Side-chain requirements of a nanobody against a RICIN domain-containing protein

The starting design is a nanobody that sits with its CDR2 against the strands of a RICIN domain-containing protein from Actinomycetes, while CDR1, CDR3 and the framework touch the surrounding surface. All structures and binding effects described here are computed, and none has been measured. Residues are numbered sequentially along each chain, not by an antibody scheme.

Target sequence: MLDFKPVAGRSNTYTVVNQHSGKCLDISGASTADDAAVIQYTCNGATNQMFTLNPVTALGNSKDYQLVAVHSGKCVDVSQISTAPGAKIHQWTCDPASALNDKRNQIWRLQGMR

Starting nanobody: QVQLQESGGGLVQAGGSLRLSCAASGSTSDVLLMGWYRQAPGKEREFVATILMEVLLAYADSVKGRFTISRDNAKNTVYLQMNSLKPEDTAVYYCAVHPSRGSGSPDNLDYWGQGTQVTVSS

Predicted structure:
């Protein structure tokens, strides 16, 4: 599966492509603030559509990662909301990998990667 | 407009397994993520598992290693395989879809299924 497209000239850096829509994972408005929306948008090569993978393997052989937006240095995060009608995916300040139990919604497992 | 139809809930003994299904129809090409949430009596609705862009999986710590989210692209169906079930997994399980603003819609509306009851007896 080729949902992660390497960015030429950048190590450990990818665009994430939705194979059904052809669009890229994107941080809305290229915002650098916490709570900026994660969206999909026409692929344009900008750094708010580029992500690095920070491994979360401190105590095991996990294939879990933080997904870090290049333009902001912040993480893709699943908001826990007690009263809203659904989960919110947003950009948020990255937790240290060693403190995962407090912000576990920043841990992503890549399906189908080898 | 996304319509969600859930199935697979029921009663199971502790240690058992269930597989939940959620079929999505309508404007599914603009879906950013699909996922599962649950609400136990007297508790707030909580995140269980999600799949972002079909390849990025996230799980709540309480279910990691026991639950597996997956998606069948041909059927636009997301599954939650629940193994090693515990009484604390008892809840109404909801399927949810979050579409993307970049799909031409100005509104980021969440769509929810009606919920399916999962009861784990000791």
């Amino acid at each position: 599966m080729l949902d992660f497209k390497p960015v030429a000239g950048r190590s450990n850096t990818y665009t994430v492509v939705n194979q059904h829509s052809g669009k890229c994972l994107d941080i809305s408005g290229a915002s650098t603030a916490d709570d900026a929306a994660v969206i999909q948008y026409t692929c344009n090569g900008a750094t708010n559509q580029m992500f690095t993978l920070n491994p979360v393997t401190a105590l095991g052989n996990s294939k879990d990662y933080q997904l870090v937006a290049v333009h902001s240095g912040k993480c893709v995060d699943v908001s826990q909301i007690s009263t809203a009608p659904g989960a919110k995916i947003h950009q948020w300040t990255c937790d240290p990998a060693s403190a995962l139990n407090d912000k576990r919604n920043q841990i992503w497992r890549l399906q189908g990667m080898r | 407009q996304v319509q969600l139809q859930e199935s697979g809930g029921g009663l199971v003994q502790a240690g058992g397994s269930l597989r939940l299904s959620c079929a999505a129809s309508g404007s599914t090409s603009d879906v950013l993520l699909m996922g599962w949430y649950r609400q136990a009596p007297g508790k707030e609705r909580e995140f269980v598992a999600t799949i972002l862009m079909e390849v990025l999986l996230a799980y709540a710590d309480s279910v990691k290693g026991r639950f597996t989210i997956s998606r069948d692209n041909a059927k636009n169906t997301v599954y939650l395989q629940m193994n090693s079930l515990k009484p604390e997994d008892t809840a109404v399980y909801y399927c949810a879809v979050h579409p993307s603003r970049g799909s031409g819609s100005p509104d980021n509306l969440d769509y929810w299924g009606q919920g399916t009851q999962v009861t784990v007896s000791s």

In CDR2, Leu52 and Leu56 meet a hydrophobic patch formed by target Phe4, Leu25, Trp108 and Leu110. Binder Val55 and Leu57 hydrogen-bond, backbone to backbone, with target Gln111 and Arg109, respectively. CDR1 and CDR3 both reach target Gln40. Each variant is made from and compared with the template, the best design so far, which is initially this nanobody.

The CDR2 mutation M53R is predicted to diminish binding sharply. Methionine lies against target Val16, Val17, Asn18, Cys24 and Leu25, whereas the arginine variant has no reliable placement. Both side chains are long and flexible, so the likely difficulty is fitting a bulky charged tip onto a largely nonpolar surface.

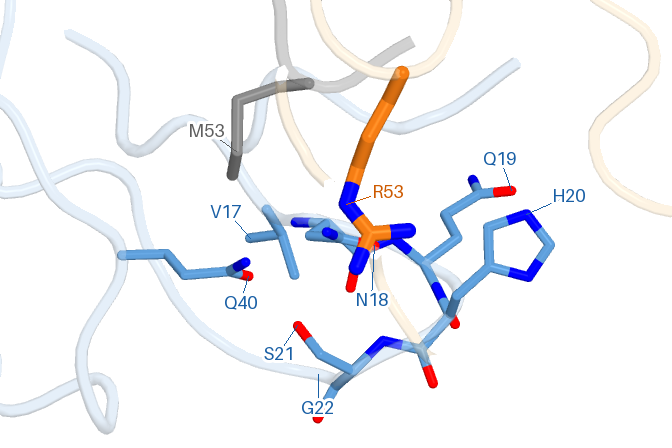
M53R laid onto the template's pose near target Val17, Asn18 and His20, with the old side chain gray, the new one orange and target residues blue. In every panel, a dashed line is a polar contact in that particular model; the discussion ignores those that don't recur across predictions.

The variant L33W/L56Y/S100H underperforms badly in silico. In the template, CDR1 Leu33 touches target Ile89, CDR2 Leu56 occupies the hydrophobic patch, and CDR3 Ser100 hydrogen-bonds to the backbone of target Gln40. With larger rings at all three positions, no dependable complex emerges. Crowding is plausible, but cannot be assigned to one mutation.

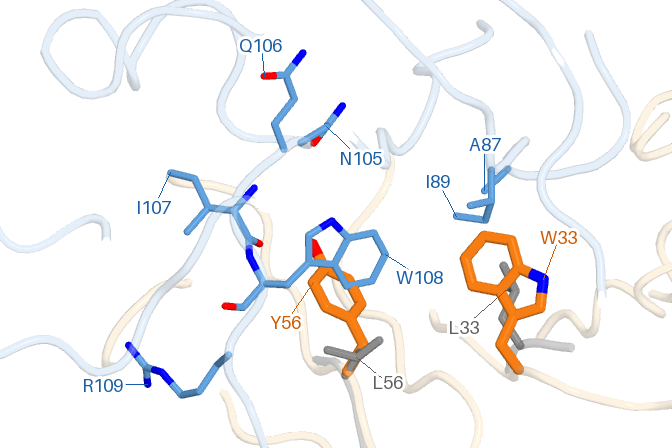
L56Y and L33W laid onto the template's pose, with target Ala87, Ile89 and Trp108.

Predicted affinity decreases steeply with L33I/T50S/L57R. The original side chains contact target Ile89, Trp108 and the Arg109 and Gln111 pair, respectively, and the variant's position is uncertain. Binder Arg57 could repel target Arg109, although altered branching at 33 and the lost methyl group at 50 may also matter.

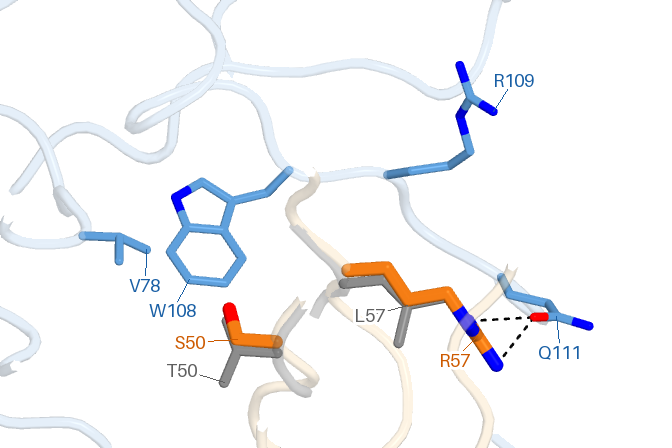
L57R and T50S beside target Val78, Trp108, Arg109 and Gln111.

D30S/V55G/L57T ranks worse than the template. Binder Asp30, Val55 and Leu57 all form hydrogen bonds through their backbones, which the replacements could in principle keep, yet the variant cannot be placed with confidence. Glycine may loosen CDR2 while removing valine's packing against target Asp3 and Phe4, but its effect is not isolated.

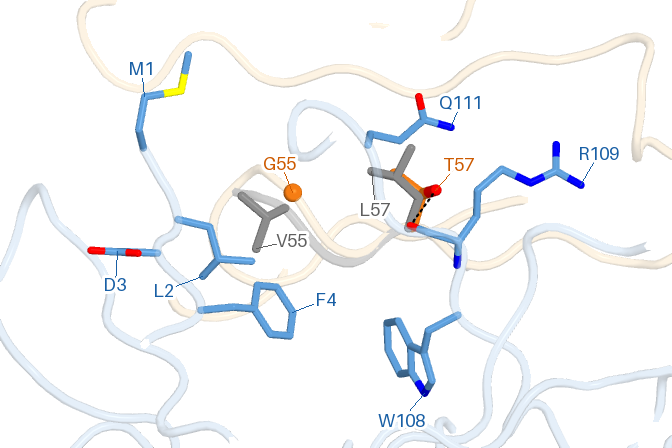
V55G and L57T with target Asp3, Phe4, Arg109 and Gln111.

The combination L52E/R101E/S103Y is predicted to be severely damaging. Binder Leu52 rests on target Leu25 and Trp108, while in CDR3 Arg101 only grazes target Ile39 and Ser103 has no stable partner. The variant lacks a well-defined binding mode. A carboxylate in the hydrophobic patch is the most obvious suspect, since burying it means stripping away its water.

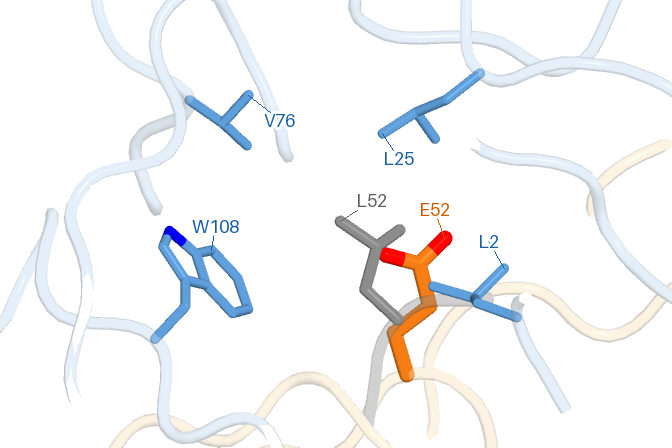
L52E among target Leu25, Val76 and Trp108.

On its own, Y59R ranks far worse. This CDR2 tyrosine makes only glancing contact with target Arg104, and the arginine variant yields no trustworthy structure of the complex. Repulsion from nearby target arginines is possible, but the contacts do not explain so large a loss.

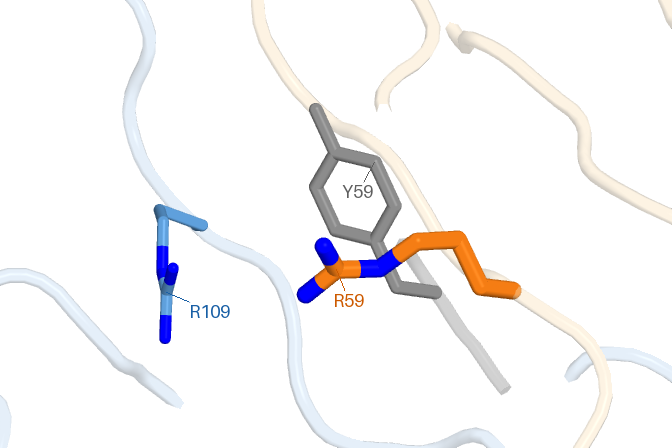
Y59R and target Arg109.

L56T greatly decreases predicted affinity. Binder Leu56 spans target Phe4, Trp108 and Leu110, and with threonine the nanobody has no settled position. The shorter, branched side chain probably falls short of these residues while bringing a hydroxyl into nonpolar surroundings.

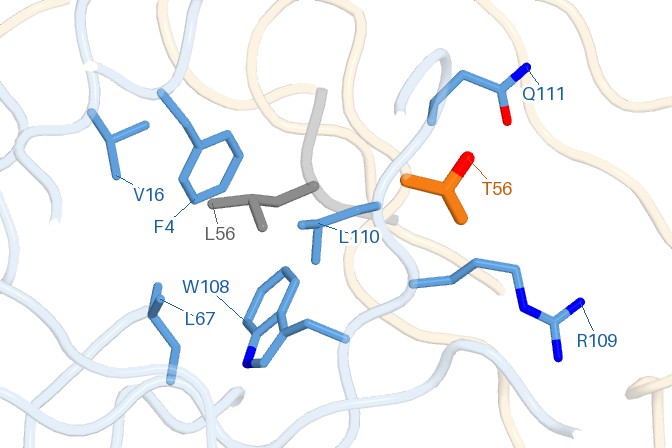
L56T laid onto the template's pose among target Phe4, Trp108 and Leu110.

At the same position, L56N underperforms by a wide margin in silico. Asparagine resembles leucine in size and shape, yet this variant also fails to dock convincingly. The comparison suggests that target Phe4, Trp108 and Leu110 need a hydrophobic partner, for which a polar amide is no substitute.

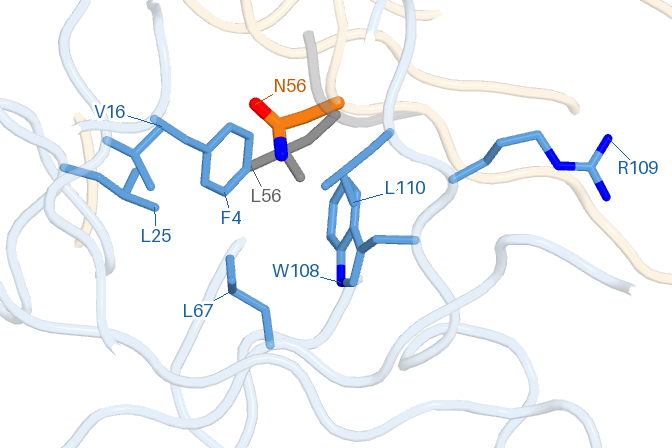
L56N laid onto the template's pose, with target Phe4, Leu67, Trp108 and Leu110.

L52Y/S103W/D110L is predicted to diminish binding greatly. It enlarges the residue facing target Leu25 and Trp108, adds bulk at an unengaged CDR3 position, and replaces binder Asp110, which lies against target Pro85 and Gly86. No reliable arrangement results. Tyrosine may fit the patch poorly, though the CDR3 mutations could share the blame.

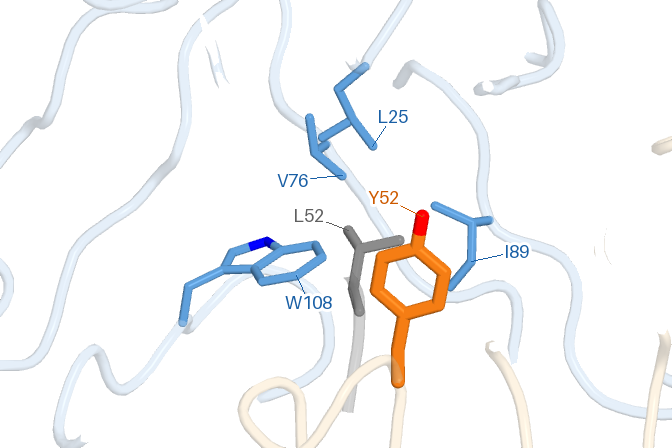
L52Y near target Leu25, Val76, Ile89 and Trp108.

The variant L57H/A58K/S103L is predicted to be tolerated, ranking about level with the template, and is not carried forward. Binder His57 preserves leucine's backbone bond and packing, and Leu103 merely brushes target Ser28. Where binder Ala58 touches only target Trp108, lysine also reaches Val78 and hydrogen-bonds to the target backbone at Arg104, Asn105 and Ile107. Other contacts are exchanged, including lost packing on target Gly86. There appears to be room at position 58, although added contacts bring no net gain here.

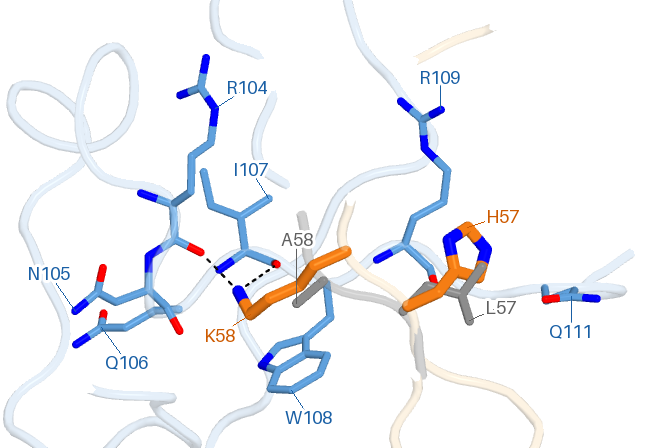
A58K and L57H alongside target Arg104, Asn105, Ile107, Trp108 and Arg109.

With L52F alone, predicted affinity decreases markedly. Leucine fits against target Leu25 and Trp108, but the phenylalanine variant has no clear placement. Because both residues are nonpolar, size and shape seem to matter at this position as well as hydrophobicity.

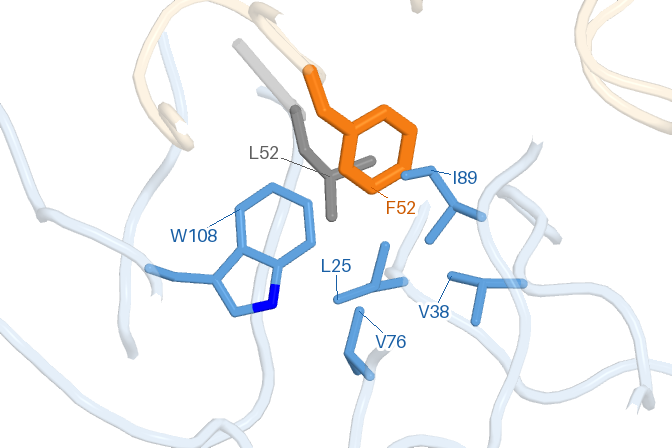
L52F with target Leu25, Val38, Ile89 and Trp108.

T50N/Y59F/S103R underperforms the template in silico. Binder Thr50 packs against target Trp108, whereas asparagine only skims it, Val78 and Gln80. Binder Phe59 has no lasting contact, and Arg103 hardly reaches target Ser28 and Gly29. Binder Leu52 also loses target Leu25, so looser packing around the hydrophobic patch may account for the decline.

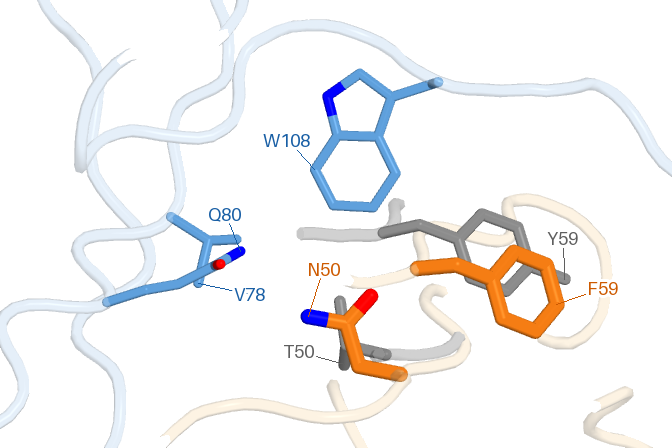
T50N and Y59F with target Val78, Gln80 and Trp108.

V55Y/A58I/S100E is predicted to boost binding substantially and becomes the template. Binder Tyr55 keeps valine's contacts, adds target Val16, and hydrogen-bonds to the backbones of target Asp3 and Val17. Binder Ile58 extends from target Trp108 to Ile81 and Asn105, plausibly filling space that alanine leaves empty. Binder Glu100 bonds to both the backbone and side chain of target Gln40 and lies against Ile39.

The nanobody also shifts, bringing its Leu33 onto target Val78 and Trp108 and letting framework Tyr37 bond to the backbone of target Ile81. Some contacts disappear, including that between binder Thr50 and target Trp108. The predicted gain belongs to the mutations together, as none is tested alone.

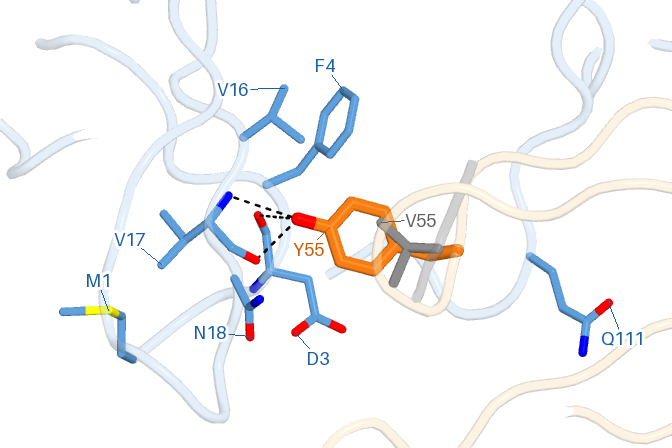
V55Y beside target Asp3, Phe4, Val16, Val17 and Gln111.

Against this new template, V31S/E54Q/E100T ranks far worse. The backbone bond from CDR1 Val31 to target Gln40 is lost with serine, and binder Thr100 touches Gln40 without glutamate's hydrogen bonds. Binder position 54 makes only marginal contact in either form. Weaker anchoring at Gln40 is a reasonable explanation, although binder Leu33 also parts from target Trp108.

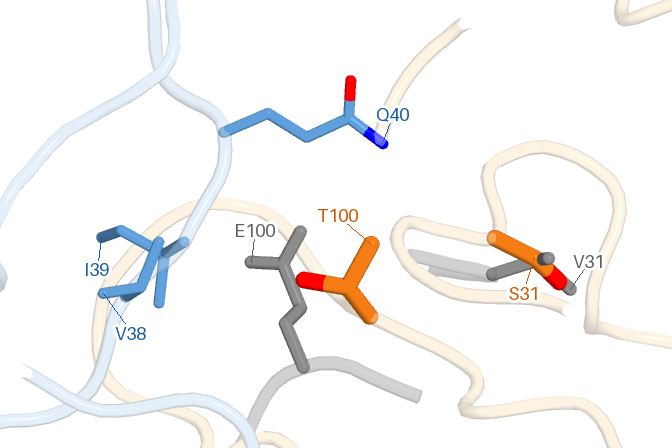
E100T and V31S next to target Val38, Ile39 and Gln40.

L56Y, now as a single mutation, is predicted to be highly damaging. Leucine's fit against target Phe4, Trp108 and Leu110 gives way to an uncertain complex. Tyrosine is probably too large or too polar for this site, which suggests that it also contributes to the earlier result for L33W/L56Y/S100H.

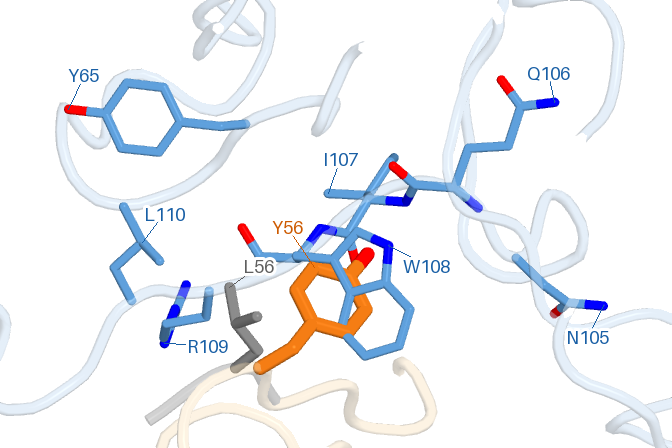
L56Y laid onto the template's pose near target Tyr65, Trp108 and Leu110.

Y55S outperforms the template in silico and replaces it, retaining A58I and S100E. Serine gives up tyrosine's contacts with target Val16 and Val17, but keeps the packing on Asp3 and Phe4 and the backbone pairing with Gln111. Both its hydroxyl and its backbone hydrogen-bond to target Asp3, as does the backbone of binder Glu54. A small polar residue may let this turn settle around the aspartate, and the aromatic ring appears dispensable.

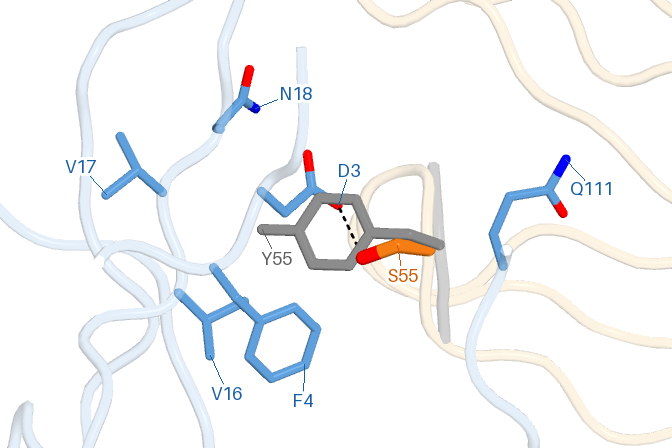
Y55S with target Asp3, Phe4 and Gln111.

A large decrease in predicted affinity follows L56G. In the current template, binder Leu56 contacts target Leu67 as well as Phe4, Trp108 and Leu110. Glycine removes the side chain entirely, and no credible docking remains, presumably because the patch is left unfilled and the loop is more flexible.

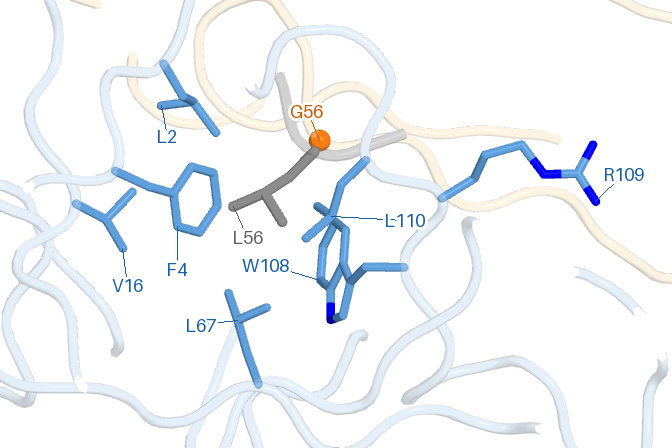
L56G amid target Phe4, Leu67, Trp108 and Leu110.

Introduced into this template, L52F again ranks far worse. This time the complex is defined, and phenylalanine keeps target Leu25 and Trp108 while adding Ile89. However, binder Leu32 loses target Val38 and Ile89, and binder Val31 loses its bond to target Gln40. The ring seems to gain its contact by displacing CDR1.

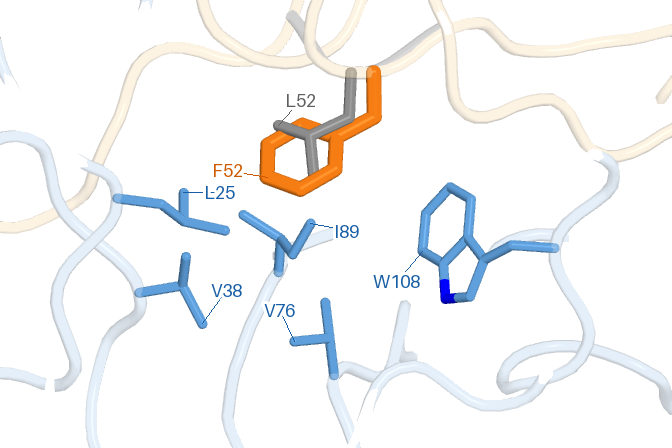
L52F among target Leu25, Val38, Val76, Ile89 and Trp108.

The CDR1 mutation L32W is predicted to diminish binding. Tryptophan retains leucine's contacts with target Val38, Gln40 and Ile89 and adds Leu25 and Ile39. Despite further gains at the periphery, binder Leu52 loses target Leu25, binder Leu56 loses target Leu110, and the bond from binder Val31 to Gln40 disappears. The extra bulk probably disturbs more valuable neighbouring interactions.

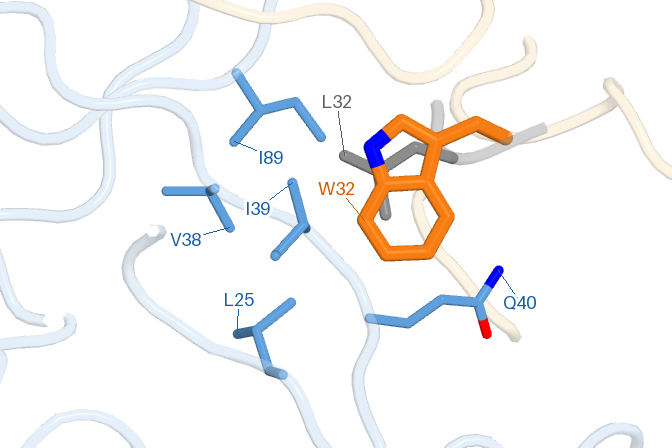
L32W against target Leu25, Val38, Ile39, Gln40 and Ile89.

The best design overall carries V55S/A58I/S100E relative to the starting nanobody. It ranks far better than the start in silico, and its interface is predicted with confidence.

Final nanobody: QVQLQESGGGLVQAGGSLRLSCAASGSTSDVLLMGWYRQAPGKEREFVATILMESLLIYADSVKGRFTISRDNAKNTVYLQMNSLKPEDTAVYYCAVHPERGSGSPDNLDYWGQGTQVTVSS

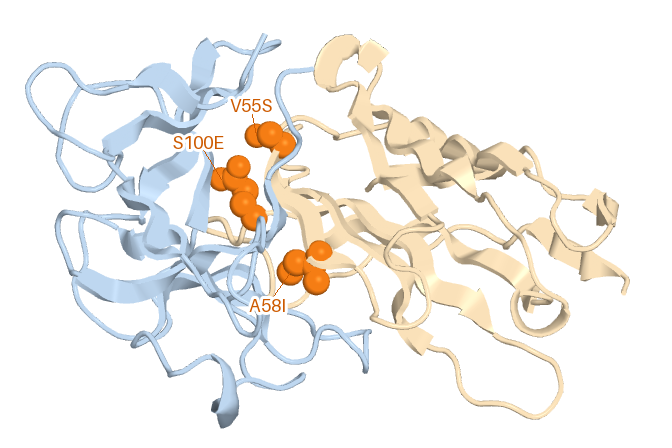
The whole final complex, with the target pale blue, the binder pale orange and the side chains changed by V55S/A58I/S100E as orange spheres.

For this target, the predictions favor a closely fitted hydrophobic core in CDR2. Binder Leu52 and Leu56 cover the patch around target Trp108, while binder Met53 lies along target Val16 to Asn18 and Leu25. In CDR1, Leu32 and Leu33 extend this surface toward target Ile89. Around the core, the favored arrangement keeps the backbone pairing of binder positions 55 and 57 with target Gln111 and Arg109, and places a small hydrogen-bond donor, serine, at 55 beside target Asp3. It also includes isoleucine at 58, reaching target Ile81, and glutamate at 100, bonding to target Gln40, though these two are supported only in combination with other mutations.

The predictions argue against arginine at binder positions 53 and 59, against shortened, polar or tyrosine replacements for Leu56, and against large aromatic rings at 52 and 32. Above all, they disfavor new contacts that come at the expense of the core leucines' packing or the hydrogen bonds to target Gln40.